Q: The target is a response regulator transcription factor from the Terrabacteria group, possibly just one domain of it.

Target sequence: MRGEGKITVLVTDDHAMFAQGVVRSLQEEDDIVVVGTAGSVEESVAAARMHAPDVVLMDYELPDGTGVDAAERIKAELPETKVVMVTSYTDEGVLVRAIEAGCSGYVTKHKVIEEVVSAVRAAAAGEALISPAMLARLLPKLRPTKRGVGADLTSREIEVLSLLAEGLANQAIADKLVISVHTVRHHVQNIITKLQAHSKLEAVATAAREGIIRYP

Starting binder sequence: MSEKEREYRKYAKKQYNIFEHAIENNKGRMENAEKKVKELEEKKARGEMTPADEEEYEASKSDYAAAKEKYYYVKNYPEYAQYKKLLEQ

Computed backbone of the complex, before any changes:
Amino acid sequence: MRGEGKITVLVTDDHAMFAQGVVRSLQEEDDIVVVGTAGSVEESVAAARMHAPDVVLMDYELPDGTGVDAAERIKAELPETKVVMVTSYTDEGVLVRAIEAGCSGYVTKHKVIEEVVSAVRAAAAGEALISPAMLARLLPKLRPTKRGVGADLTSREIEVLSLLAEGLANQAIADKLVISVHTVRHHVQNIITKLQAHSKLEAVATAAREGIIRYP
Amino acid sequence: MSEKEREYRKYAKKQYNIFEHAIENNKGRMENAEKKVKELEEKKARGEMTPADEEEYEASKSDYAAAKEKYYYVKNYPEYAQYKKLLEQ
């Protein structure tokens, strides 16, 4: 933890009481600091631009648009910022749009108080927050990828990508390959870049769709 | 000063503190990555690098570059300088 600092979090939700509950839960953790709240797409994008948070918790329904709209804009300017959707439902259309926007995954609003601390930590670590089974159901619904993407992946990166497709977290991959988790994160970031993706989740989806890897 | 000005200074103080925290956070990440890079460069000079060390070396250089970029992004953000100047008055 020394030299790693705290996970910085922006909470975007237009329901102030709900947002305050999430903030309270996060601030009880000594490795998390909430840098602000936002109640709209425009406020969220401005706050993210200003503070470059590690994680944004993004409500789907906002008064001036959707959390997916905000996520797209944030990821375009701040590719290292992780966005976790907070949604009332697991509507597959919303989840497809979230993947396409580069979100790390989602937490249901019903369970957010119980799960938010672990979700923030996982997202900050670069993990995907959608199960392999859910991703498999969504794959046919994703928009097409550009031709020839992934041709420059190394054999090591394909190996890492295959393990990601099996659902292994970064630490499990590190253990299996006998390398540090920092090295795995580096491989994952290179994979994301080479696949022209905006998240680990989108990268795995792209690789599966293009036949670069087998996806269960 | 007006109530509006007083509220803006309170807002600016809060924002300034957030910037300070983010700057220190990324400085720590940058220093940690730099230490690892130097350790591996010494190992390389001794001819003792393993394939895993080579992967770690590239990862550590990437970590350093990313942390450095974010550090300067936050430190050079125009509002940070504006809030700092306002609060020094």
């Amino acid at each position: 933890m020394r030299g790693e600092g705290k996970i910085t979090v922006l909470v975007t939700d237009d329901h102030a009481m709900f947002a305050q509950g999430v903030v309270r839960s996060l601030q009880e953790e000594d490795d998390i600091v909430v840098v602000g709240t936002a109640g709209s797409v425009e406020e969220s994008v401005a706050a993210a631009r200003m503070h470059a948070p590690d994680v944004v918790l993004m409500d789907y329904e906002l008064p001036d648009g959707t959390g997916v709209d905000a996520a797209e804009r944030i990821k375009a300017e701040l590719p290292e910022t992780k966005v976790v959707m907070v949604t009332s439902y697991t509507d597959e259309g919303v989840l497809v749009r979230a993947i396409e926007a580069g979100c790390s995954g989602y937490v249901t609003k019903h369970k957010v108080i119980e799960e938010v601390v672990s979700a923030v930590r996982a997202a900050a670590a670069g993990e995907a927050l959608i199960s392999p089974a859910m991703l498999a159901r969504l794959l046919p619904k994703l928009r097409p990828t550009k031709r020839g993407v992934g041709a420059d992946l190394t054999s090591r990166e394909i190996e890492v990508l295959s393990l990601l497709a099996e659902g292994l977290a970064n630490q499990a991959i590190a253990d299996k390959l006998v390398i540090s988790v920092h090295t795995v994160r580096h491989h994952v970031q290179n994979i994301i870049t080479k696949l022209q993706a905006h998240s680990k989740l989108e990268a795995v989806a792209t690789a599966a769709r293009e036949g670069i890897i087998r996806y269960p | 000063m007006s109530e509006k000005e007083r509220e803006y200074r309170k807002y600016a103080k809060k924002q300034y503190n957030i910037f300070e925290h983010a700057i220190e956070n990324n400085k720590g990440r940058m220093e940690n990555a730099e230490k690892k890079v130097k350790e591996l460069e010494e190992k390389k000079a001794r001819g003792e690098m393993t394939p895993a060390d080579e992967e770690e070396y590239e990862a550590s250089k990437s970590d350093y570059a990313a942390a450095k970029e974010k550090y300067y992004y936050v430190k050079n953000y125009p509002e940070y300088a504006q809030y700092k100047k306002l609060l020094e008055q």

A: All structures and binding effects here are computed estimates that experiments would have to confirm.

Q: The first design carries Y73→M, in the binder's second helix. The starting binder has no reliable placement on the target, so Y73 has no known partners. What is the expected effect on binding?

A: It is expected to diminish binding. The variant has no reliable placement either, so contacts cannot explain the drop. The starting sequence remains the working design.

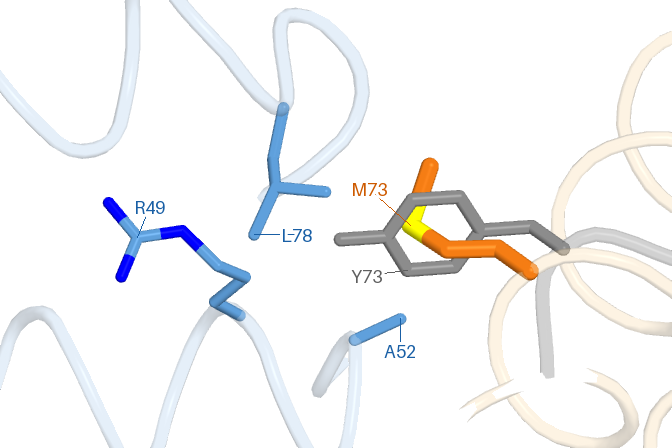
Y73→M is shown near target R49, A52 and L78, with the old side chain gray, the new one orange and target residues blue. Here and below, any dashes link polar atoms that lie close in one sampled model; only those that persist from model to model count as bonds in the text.

Q: A22→V replaces a first-helix alanine, also without known partners. Does this variant bind more tightly or more loosely?

A: Far more tightly, by prediction. The binder now settles into a defined position, with V22 just grazing target T8, V35 and H51. The larger nonpolar side chain may fill a small gap, though such light contact hardly explains so large a gain. This becomes the working design.

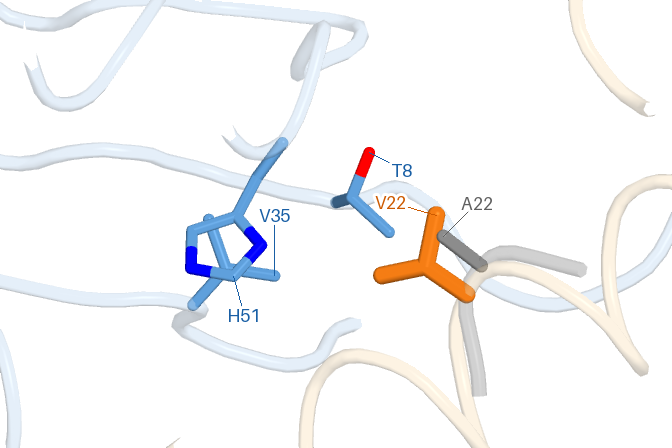
A22→V is shown with target T8, V35 and H51.

Q: Binder Q15, in the first helix, hydrogen-bonds to target H51. Is binding gained or reduced with Q15→L?

A: Predicted binding is greatly reduced, and the binder's placement becomes uncertain. Leucine is similar in size but its side chain cannot hydrogen-bond, which suggests that H51 needs a polar partner here.

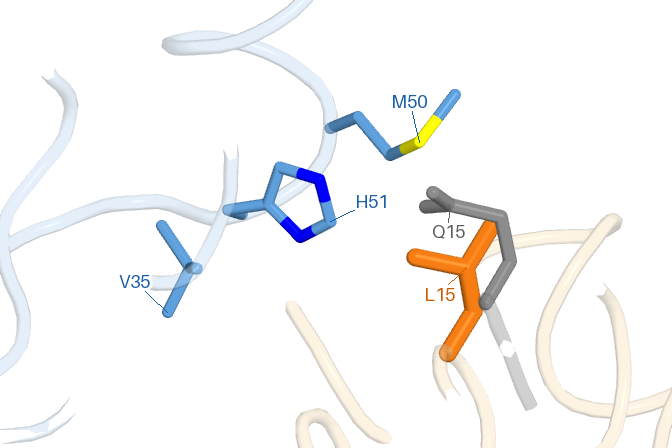
Q15→L is shown with target V35, M50 and H51.

Q: R29, also in the binder's first helix, forms a salt bridge with target D54 and a hydrogen bond to the backbone of target K6. After R29→I, how well does it bind?

A: Far less well, the prediction suggests, with no dependable binding position. A short, nonpolar isoleucine side chain can supply neither interaction, which likely accounts for the loss.

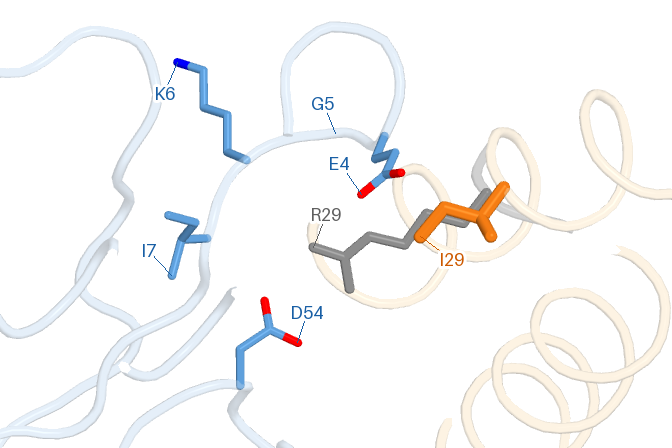
R29→I, overlaid on the earlier design's pose, is shown with target E4, G5, K6, I7 and D54.

Q: Binder I18, in the same helix, rests against target V35 and H51. What should I18→M do to binding?

A: It is expected to weaken binding sharply, leaving the complex ill-defined. Isoleucine and methionine are both hydrophobic, so shape may be the issue: long, flexible methionine may fit this surface less snugly than branched isoleucine.

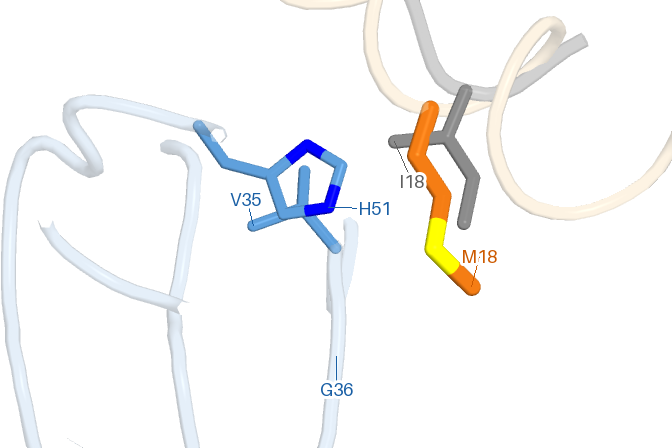
I18→M is shown with target V35, G36 and H51.

Q: Binder V22 grazes target T8, V35 and H51, while E56, in the second helix, hydrogen-bonds to target S180 and T183. Is binding tighter or looser with V22→I/E56→A?

A: Much looser, the prediction says, with no clear placement. Alanine cannot make the glutamate's hydrogen bonds, and isoleucine may crowd position 22. Either replacement could be responsible.

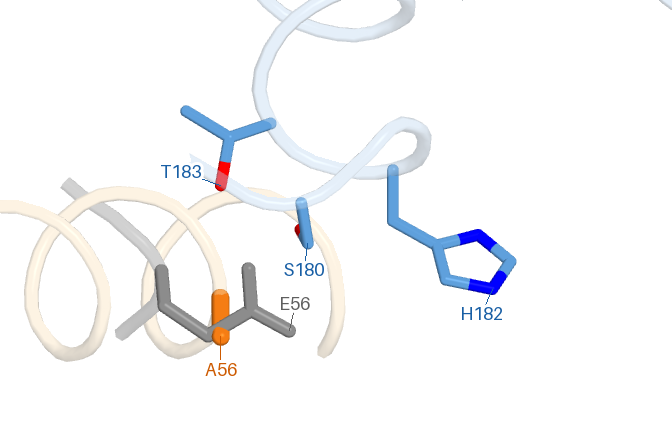
E56→A, overlaid on the earlier design's pose, is shown with target S180, H182 and T183.

Q: Binder F19, in the first helix, lies against target M50 and H51, and R29 holds target D54 and the K6 backbone. Does F19→Y/R29→K gain or lose binding?

A: It loses a great deal of predicted binding, along with a trustworthy position. Tyrosine adds a hydroxyl that may not suit the M50 surface, while lysine keeps the charge but lacks arginine's reach and broad hydrogen-bonding tip. Their effects cannot be separated.

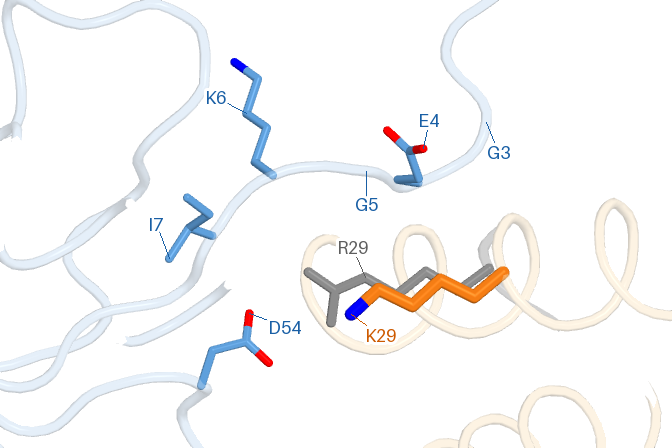
R29→K is shown with target G3, E4, G5, K6, I7 and D54.

Q: Binder H21, in the first helix, touches target V33. How well does the binder do after H21→Y?

A: It is predicted to bind better than before. Y21 keeps the V33 contact and also lies against target K6. The larger ring plausibly covers more nonpolar surface, including the lysine's hydrocarbon stem. The working design now carries A22→V/H21→Y.

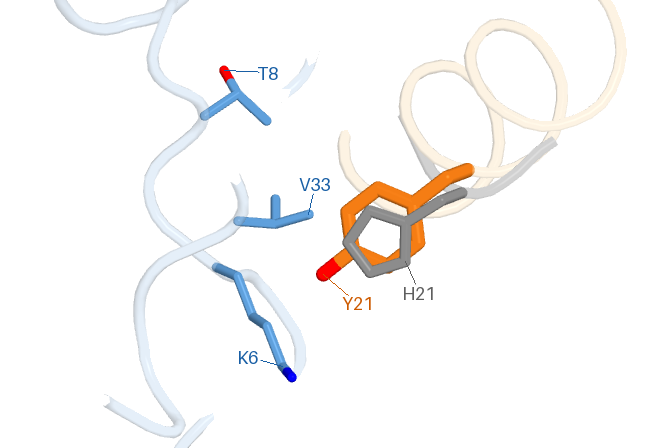
H21→Y is shown with target K6, T8 and V33.

Q: Binder E79, in the third helix, has no consistent contact with the target. What effect is expected from E79→Q?

A: Essentially none is expected. Q79 does reach target M50, but neither that contact nor the removal of the negative charge seems to count for much. The working design keeps E79.

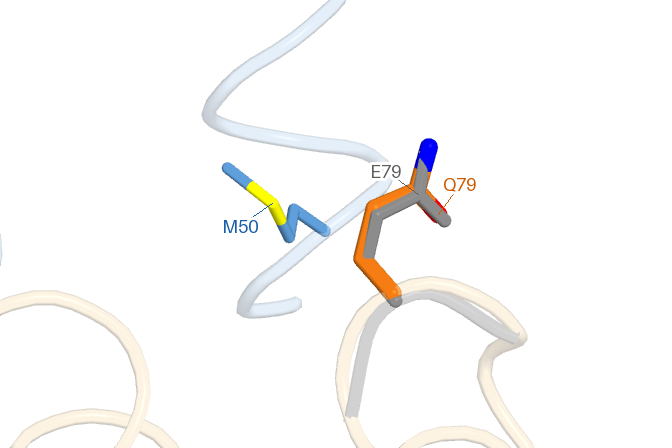
E79→Q is shown with target M50.

Q: Binder F19 sits against target M50 and H51. Y73 hydrogen-bonds to the backbone of target R49 and leans on A52 and L78. Does F19→M/Y73→D bind more tightly or more loosely?

A: Far more loosely in the prediction, which no longer places the binder with confidence. Both aromatic rings are gone, and aspartate puts a short, charged group beside nonpolar residues. Either change could do the damage.

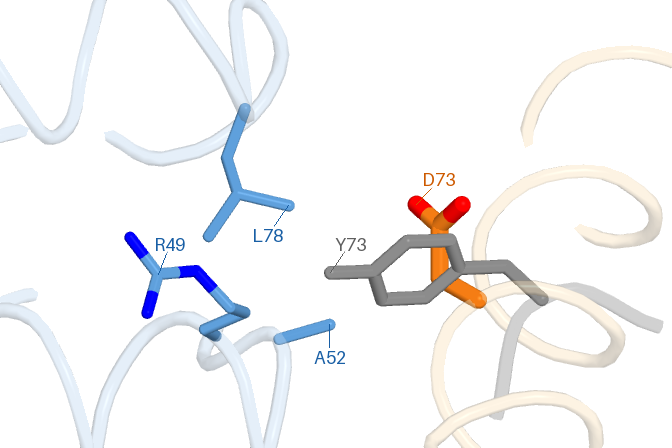
Y73→D is shown with target R49, A52 and L78.

Q: Y77, in a binder loop, rests on target R49 and M50. Is binding gained or reduced with Y77→F?

A: Neither; predicted binding is about unchanged. F77 touches the same residues, so the hydroxyl appears dispensable here. The working design retains Y77.

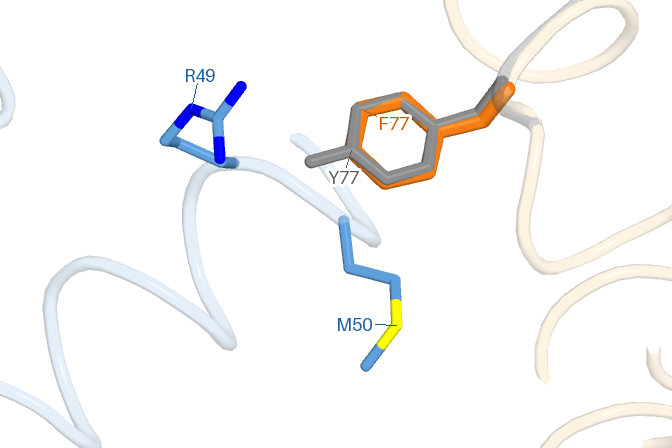
Y77→F is shown with target R49 and M50.

Q: Binder Y21 covers target K6 and V33. E56 now hydrogen-bonds to target S180, H182 and T183, and also presses against H182. After Y21→Q/E56→A, how well does it bind?

A: It is predicted to bind much less well, and its position becomes unreliable. The ring at 21 and the hydrogen bonds at 56 go together. Both designs with E56→A fare badly, which casts suspicion on it, but neither tests it alone.

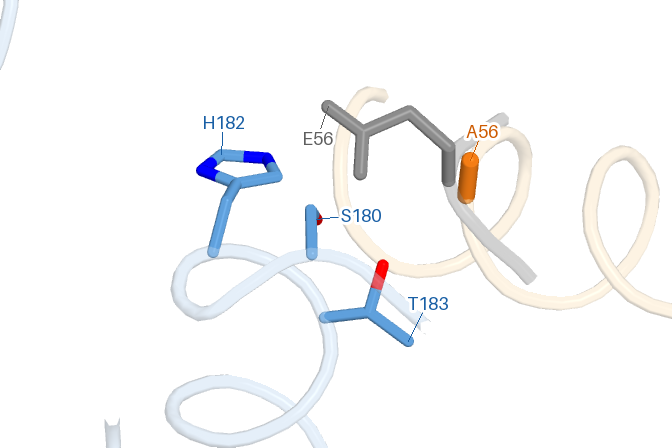
E56→A is shown with target S180, H182 and T183.

Q: What is the expected effect of Y73→F, given that binder Y73 bonds to the backbone of target R49 and contacts A52 and L78?

A: It is expected to diminish binding greatly. F73 still lies against R49, A52 and L78, but the hydrogen bond is gone. The same swap is tolerated at 77, so the likely difference is that the hydroxyl at 73 has a bonding partner.

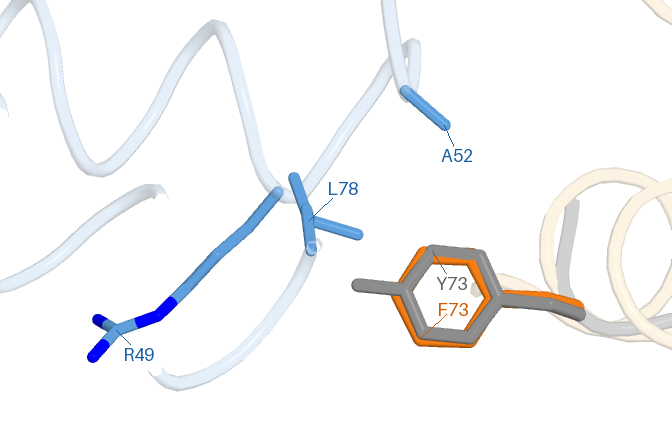
Y73→F is shown with target R49, A52 and L78.

Q: R29→D reverses the charge of the binder residue that pairs with target D54 and the K6 backbone. Is binding tighter or looser?

A: Looser, by prediction. D29 instead forms a salt bridge with target R2 and a hydrogen bond to the G5 backbone. Binder V22 settles more firmly against target V35 and binder D63 meets target M1, but binder K70 ends up near the like-charged R2. The substitute polar bonds may explain why aspartate costs less than isoleucine, though they apparently fall short of arginine's.

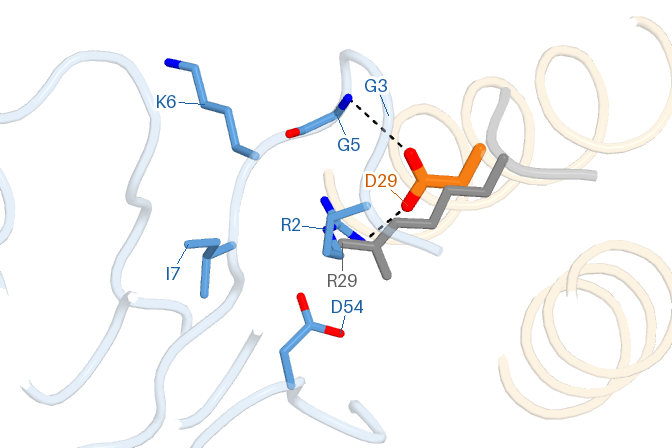
R29→D is shown with target R2, G3, G5, K6, I7 and D54.

Q: Binder N25, in the first helix, touches target G5. It hydrogen-bonds to the K6 backbone, as does R29, which also pairs with D54. Is binding gained or reduced with N25→Q/R29→W?

A: Heavily reduced, according to the prediction. Q25 keeps the backbone bond and touches G5 and K6, whereas W29 gives up arginine's bonds and lies against target M1 and R2. Elsewhere, binder A59 meets target H182, but E56 loses its bonds to S180 and T183. The other results at 29 make tryptophan the likelier cause, although Q25 may contribute.

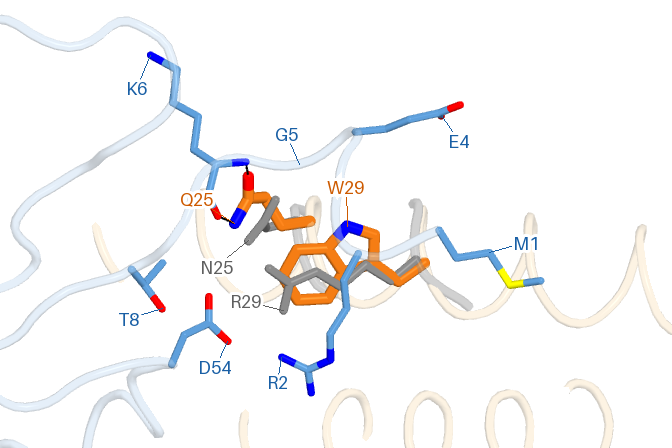
N25→Q/R29→W is shown with target M1, R2, E4, G5, K6, T8 and D54.

Q: Binder Y21 contacts target K6 and V33, and N25 contacts G5 and bonds to the K6 backbone. How well does it bind after Y21→F/N25→Y?

A: Far less well as modelled, with no settled position. A bulky tyrosine at 25 may be unable to reproduce asparagine's close backbone bond, but the loss of the hydroxyl at 21 could matter too.

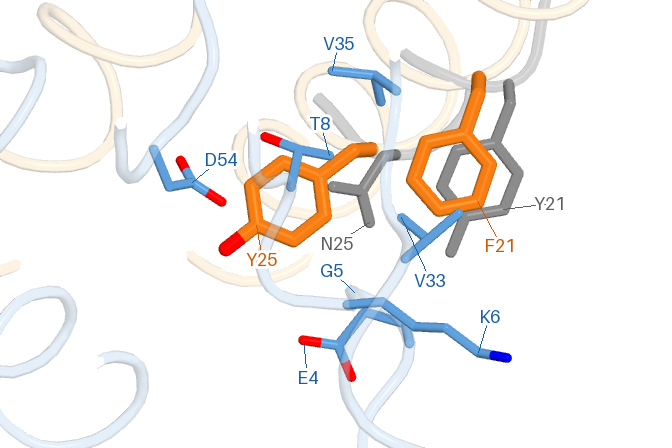
Y21→F/N25→Y, overlaid on the earlier design's pose, is shown with target E4, G5, K6, T8, V33, V35 and D54.

Q: In the binder's second helix, E69 has no lasting target contact, and V74 brushes target M50, H51 and A52. What is the expected effect of E69→K/V74→T?

A: It is expected to enhance binding, and both replacements enter the working design. K69 has no lasting contact either, and T74 only brushes H51 and A52, so the contacts do not explain the gain. The shift in charge or the added hydroxyl might help, but neither is tested alone.

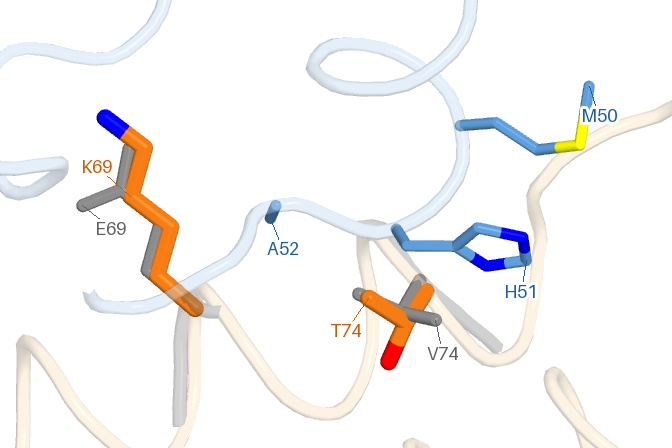
E69→K/V74→T is shown with target M50, H51 and A52.

Q: Which design is best overall?

A: The one carrying H21→Y/A22→V/E69→K/V74→T. It is predicted to bind far better than the starting binder, with a confidently modelled interface.

Its sequence is: MSEKEREYRKYAKKQYNIFEYVIENNKGRMENAEKKVKELEEKKARGEMTPADEEEYEASKSDYAAAKKKYYYTKNYPEYAQYKKLLEQ

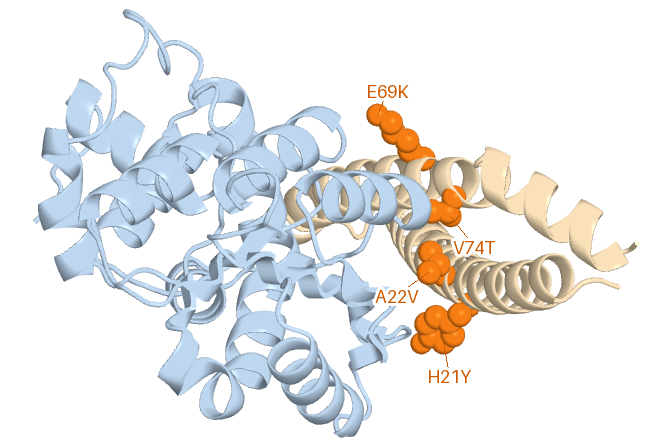
The whole final complex is shown with the target pale blue, the binder pale orange and the side chains that differ from the start as orange spheres.

Q: What does this target want from a binder?

A: The predictions favor closely fitted nonpolar side chains around target V33, V35, M50 and H51, flanked by specific polar bonds. On the binder's first helix, that means branched I18, a compact valine at 22 and rings at 19 and 21. Q15 supplies a hydrogen bond to H51, N25 and R29 bond to the K6 backbone, and R29 pairs with D54.

On the second helix, they favor tyrosine at 73, with its hydroxyl bonded to the R49 backbone. Binder K70 also pairs with target D54 and bonds to the A52 backbone. Toward the target's far end, binder E55 engages R156 and H187, E56 bonds to S180, H182 and T183, A59 touches H186, and D63 bonds to H182. These roles rest mainly on the modelled structure, since none of those residues is changed alone. The loop position 77 accepts tyrosine or phenylalanine, and 79 accepts glutamate or glutamine.

The predictions argue against nonpolar replacements at 15 and 29, reversing the charge at 29, methionine at 18 and losing the hydroxyl at 73. Changes at 19, 25 and 56 call for caution, though the evidence comes only from paired replacements. Even a conservative swap can be costly here if it removes a hydrogen bond or alters a close fit.